Minibinder variants against an ArsR family regulator

The target is an ArsR family transcriptional regulator from Actinomycetes.

Target sequence: MAAATELTHPAADRIELVEVLAALGHPARMDIVRTLASAEAVYCGEVVPDLPRSSVTHHLKTLRESGVIRQEPQGRRTCLALRREDLQARFPGLLELVLAHAQAG

Starting binder: SPFVNALRLIAENYPPGSPKMIRLLRAVRRILQYLAGRMELEEAKEFLKALKEFREKYGHESPELDKLLEEIIKDAEQIIKEKEAAN

A model of the two together, with the target as the first chain:
């Protein structure tokens, strides 16, 4: 829908392993991904957990463009989710790198 | 093991020694450093074994690849040493 004026996400079959791993290779982005993984569901809100305000847009853009997350506006809120099914289908077992160590504790 | 699976995926998707493989392995190294404190000892040992096998199989394809693999192996060895000393 309206791809020319909205946030761009790679199609599932265009997700590249190098971009996914590069996006995960940063402490702040890994923190975001682990937070989304622990929630088990879509996160919808005006504040992204555990992310410095000044870098939110940049880190979300990197994660979105790599194919790790989906970011979709819903009115004044933004909804974030891990692209679990796409990543698991494209790179079986890769998401476990994140999920195995995502639990609170 | 997720790290072992990451190496397998890298080998399946990119030619040995290619710039993308090297960029990927650097990203894996950063992830290893981030997760070091959360890894179980056995997981670190499995990864070290897989890294050595990966280097044996592909390290000759590029001096840059071989050197990077040596560096990651040293990181994994250090992680193992620290965990064994703590146990």

All structures and binding outcomes here are computed by a model, not measured.

What happens when the binder's first helix takes P to H at position 2, A to F at 6 and N to F at 13? P2 rests on target E96 and L97, A6 has no steady partner, and N13 grazes target L17. The variant ranks worse, so the start remains the current lead. No reliable pose emerges, perhaps because the added rings crowd the interface.

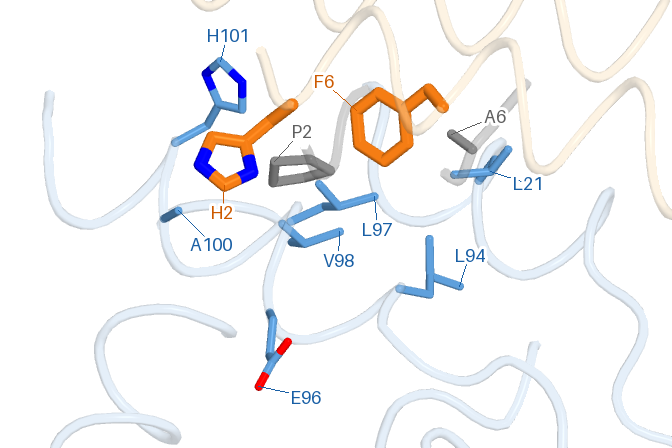
Mutations at 2 (P to H) and 6 (A to F) near target E96 and L97, with old side chains gray, new ones orange and target residues blue. Here and below, any dashes link polar atoms that lie close in one sampled model; a bond that most other predictions lack is treated as absent in the text.

What about A to W at position 27 and R to S at 30, in the second helix? A27 lies against target L21, and R30 against target G25. The pair is predicted to diminish binding and is dropped. Its placement is uncertain, but tryptophan may need more room than alanine leaves.

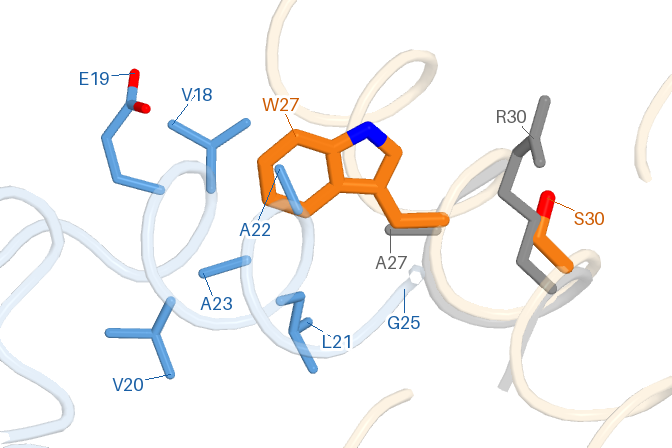
Mutations at 27 (A to W) and 30 (R to S), overlaid on the earlier pose near target L21 and G25.

How does V to L at position 28 fare? This second-helix valine only brushes target L21. The variant ranks far better and becomes the current lead. L28 lightly touches target L97, while binder I31 loses its contact there. The longer side chain may improve the hydrophobic fit, though these small shifts hardly explain so large a gain.

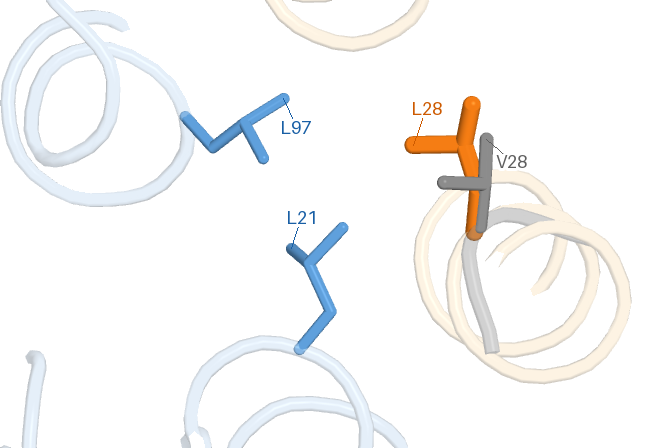
V to L at position 28, with target L21 and L97.

What follows from I to L at position 10, N to M at 13 and R to Y at 30? I10 and N13 meet target L21 and L17 respectively, and R30 hydrogen-bonds to the backbone of target G25. The variant scores far below the current lead. The binder sits differently, with L10 on target V18, M13 skimming target V18 and E19, and Y30 on target L97. Losing the backbone bond may contribute.

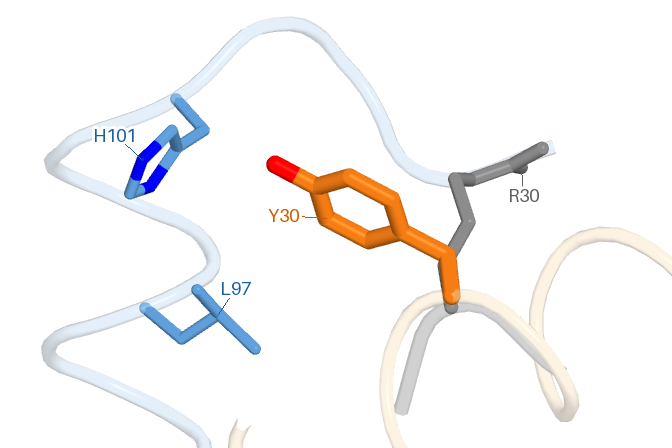
R to Y at position 30 near target L97 and H101, with the old binder overlaid on the new pose.

What does I to Q at position 31 do? I31, in the second helix, nestles against target L24 and G25. The mutation is predicted to be severely damaging, and the model finds no dependable pose. Glutamine's polar amide probably makes a poor substitute on this nonpolar patch.

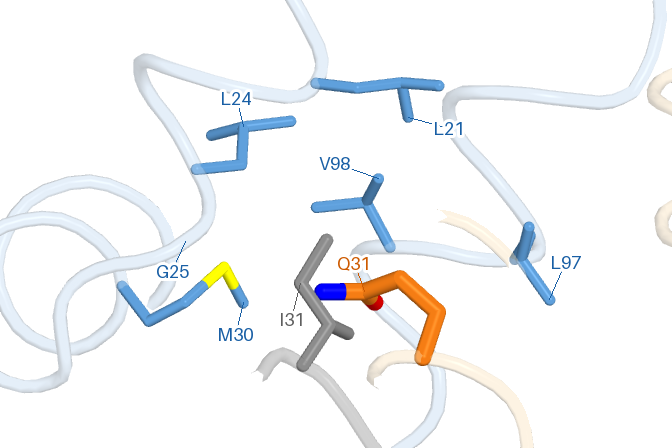
I to Q at position 31, with target L21, L24 and G25.

How about N to E at position 5 with Y to L at 14? N5 hydrogen-bonds to the target backbone at P92, while Y14, in a loop, does so at V18 and leans on target L17. The variant ranks far worse. It cannot be placed reliably, plausibly because leucine's side chain forms no hydrogen bonds and charged glutamate cannot donate one.

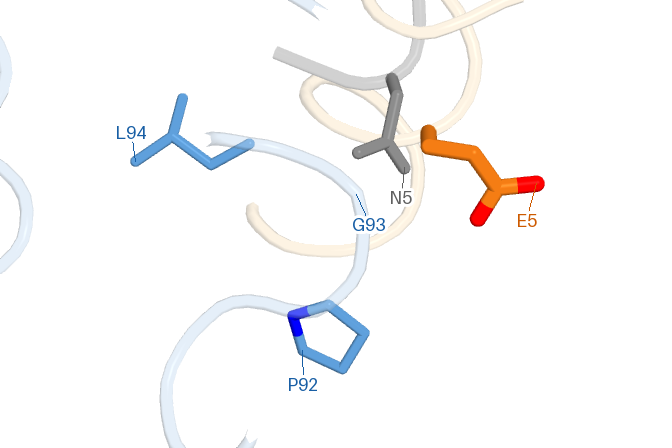
N to E at position 5, with target P92, G93 and L94.

Where do A to L at position 27 and I to Y at 31 leave the design? A27 contacts target L21, and I31 contacts target L24 and G25. The pair is predicted to diminish binding sharply. In an altered pose, L27 still meets target L21, but Y31 lies among target L17, F91, L94 and L97, hydrogen-bonding to the backbone of F91 and P92. The added bulk may force a poorer arrangement despite these new contacts.

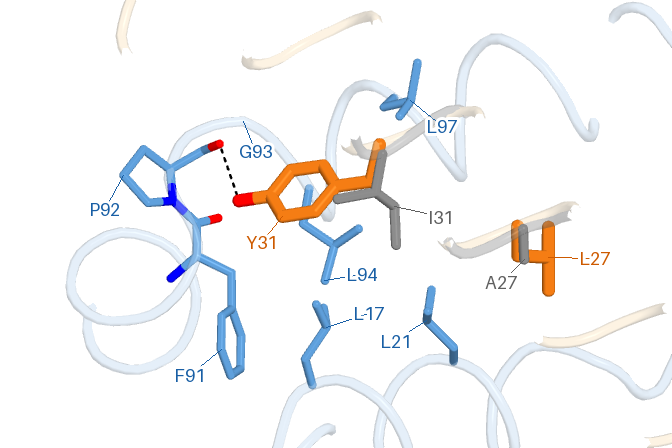
Mutations at 27 (A to L) and 31 (I to Y) near target L21, F91 and L94, with the old binder overlaid on the new pose.

What comes of L to D at position 9, R to M at 23 and I to T at 31? L9 touches target L94, R23 touches target V18 and forms a salt bridge with E19, and I31 covers target L24 and G25. The variant ranks far worse and has no convincing pose. Making two hydrophobic positions polar and removing a charge pair could each be costly.

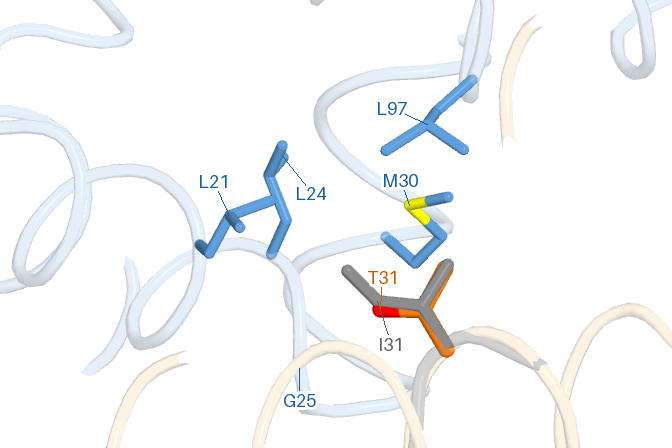
I to T at position 31, overlaid on the earlier pose near target L24 and G25.

And if R to M at position 23 comes with Y to S at 34? R23 pairs with target E19, while Y34 spans target P27, M30, D31 and R34, hydrogen-bonding to the last two. This scores far below the current lead. The pose is unresolved, but serine is probably too small to cover that surface, and methionine cannot keep the salt bridge.

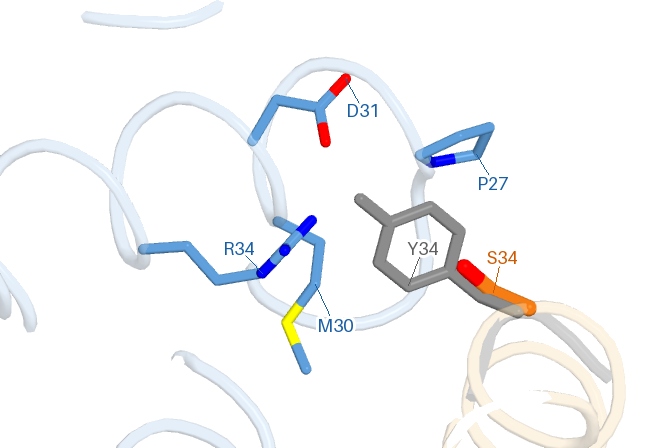
Y to S at position 34, overlaid on the earlier pose near target P27, M30, D31 and R34.

What is the effect of K to A at position 20 and L to I at 35? K20 just reaches target E16 and V18, and L35 sits against target M30 and H101. The pair is predicted to be highly damaging. Without a trustworthy pose the cause is unclear, though isoleucine branches nearer the backbone and may fit the helix less well.

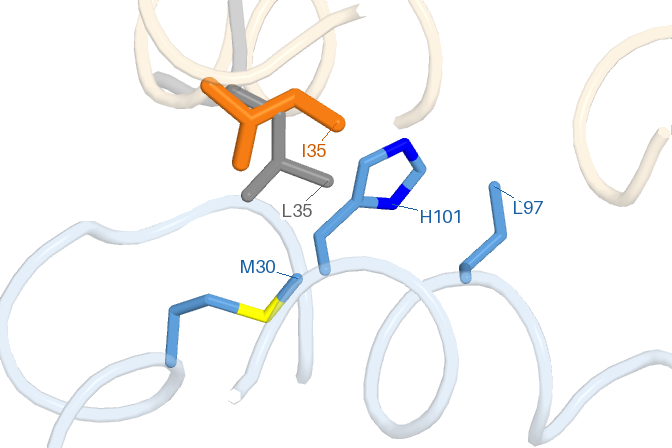
L to I at position 35, overlaid on the earlier pose near target M30 and H101.

How does the design respond to F to V at position 3 and L to F at 7? In the first helix, F3 rests on target L97 and L7 has no lasting target contact. The variant ranks better and becomes the current lead, keeping L28. V3 only grazes target L97, and F7 still has no steady partner. Binder K20, I31 and E43 gain packing against target V18, L21 and H101 respectively, while binder L9 and I10 lose theirs with target L94 and L21. The helices may settle differently, but neither mutation can be credited alone.

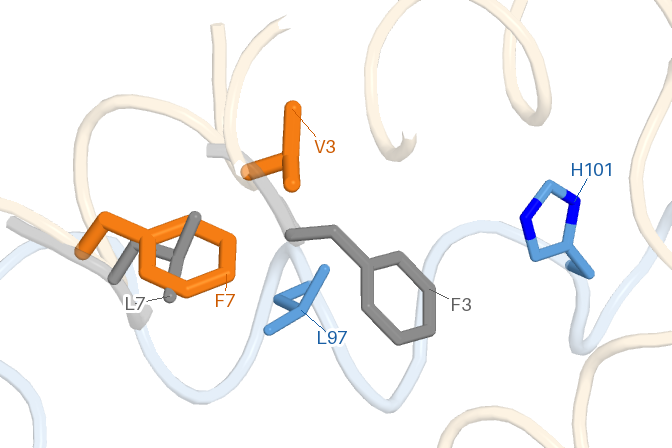
Mutations at 3 (F to V) and 7 (L to F), with target L97 and H101.

What happens with R to Y at position 30 and I to A at 31? R30 bonds to the backbone of target G25, and I31 now meets target L21 and L24. The variant ranks far worse, with no clear docking position. Alanine likely leaves a gap in the hydrophobic contact, and the backbone bond may go too.

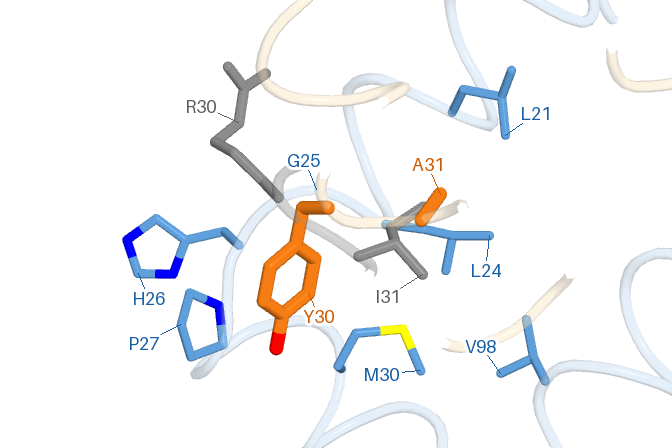
Mutations at 30 (R to Y) and 31 (I to A), with target L21, L24 and G25.

What about Y to I at position 14 and L to F at 28? Y14 lies on target L17 and V18 and bonds to the latter's backbone, while L28 brushes target L97. Predicted binding is greatly diminished. No firm pose results; the missing tyrosine hydroxyl or crowding at 28 could be responsible.

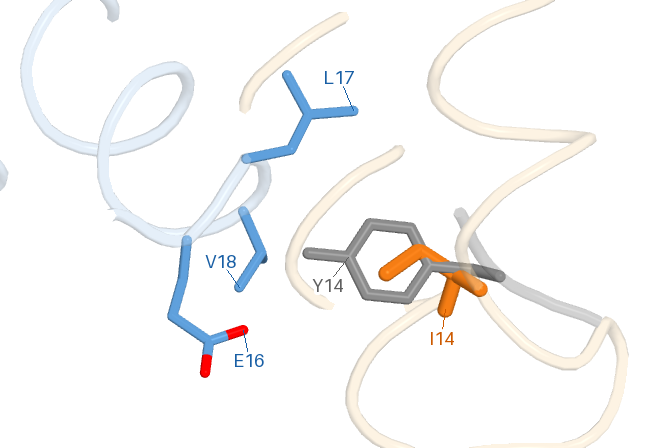
Y to I at position 14, with target E16, L17 and V18.

How do L to W at position 9, R to L at 23 and L to Y at 35 fare together? L9 now meets target F91, R23 holds target V18 and E19, and L35 skims target M30, L97, V98 and H101. The variant scores far below the current lead. Its placement is doubtful, possibly because two large rings arrive as the salt bridge disappears.

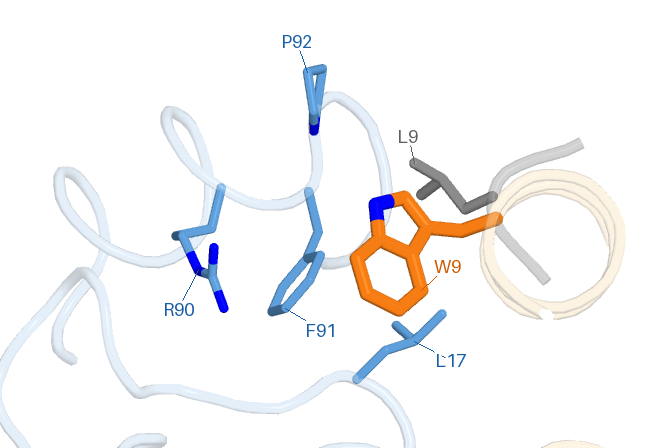
L to W at position 9, overlaid on the earlier pose near target F91 and P92.

What do L to A at position 9 and Y to M at 34 bring? L9 touches target F91, and Y34 covers target P27 and M30 while hydrogen-bonding to target D31 and R34. The pair is predicted to be very damaging and yields no reliable pose. Reduced hydrophobic contact at 9 may matter, but its share cannot be separated from that of 34.

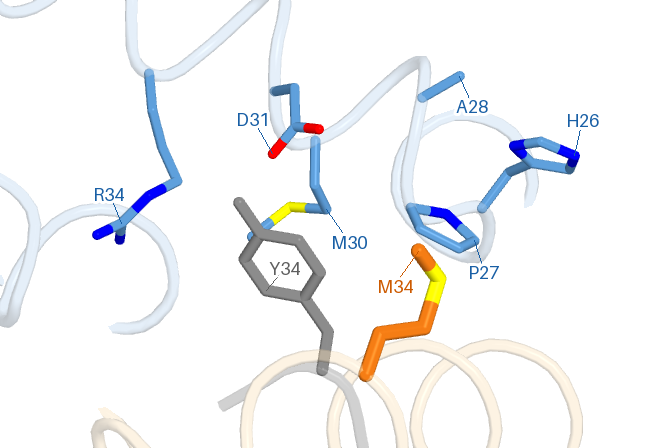
Y to M at position 34, overlaid on the earlier pose near target P27, M30 and D31.

What results from V to F at position 3, L to A at 24 and Y to I at 34? V3 grazes target L97, binder L24 contacts target L17, V18 and L21, and Y34 still engages target P27, M30, D31 and R34. The variant is predicted to boost binding and becomes the current lead. F3 lies against target L97 and H101, A24 keeps only target V18, and I34 covers target G25, H26, P27 and M30 without tyrosine's hydrogen bonds. Binder P2, A6 and L9 gain contacts with target H101, L97 and L94 respectively, while binder R30 loses its backbone bond and K20 and E43 lose some packing. Closer seating of the first helix may outweigh those losses, though no single mutation is isolated.

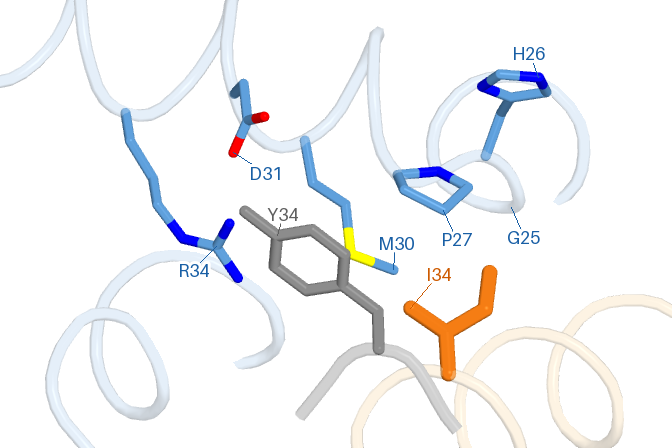
Y to I at position 34, with target G25, H26, P27 and M30.

This last variant is the best overall and ranks far better than the start, from which it differs by F7, A24, L28 and I34.

Final binder: SPFVNAFRLIAENYPPGSPKMIRALRALRRILQILAGRMELEEAKEFLKALKEFREKYGHESPELDKLLEEIIKDAEQIIKEKEAAN

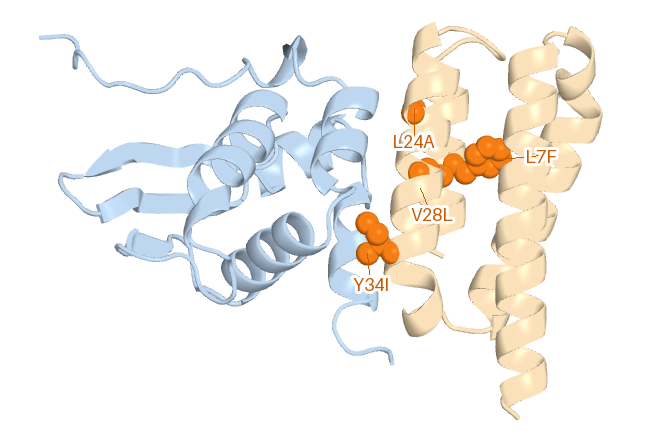
The final complex, with the target pale blue, the binder pale orange and side chains changed from the start as orange spheres.

What, then, does this target want from a binder? The predictions favor a closely fitted hydrophobic face on two helices. The clearest evidence supports leucine over valine at 28, beside target L97, and isoleucine over glutamine at 31, against target L21, L24, M30 and L97. Around them, the best design sets F3 on target L97 and H101, L9 on target F91 and L94, I10 and the small A27 on target L21, and I34 and L35 on target M30.

The favored designs also keep polar anchors: N5 and Y14 bond to the target backbone, and R23 pairs with target E19. Tyrosine's hydrogen bonds at binder position 34 appear dispensable in at least one combination. The predictions argue against polar, tiny or aromatic replacements at 31, bulk at 27, replacing leucine at 9 or 35, and removing the anchors, although most of these warnings rest on mutations tested together.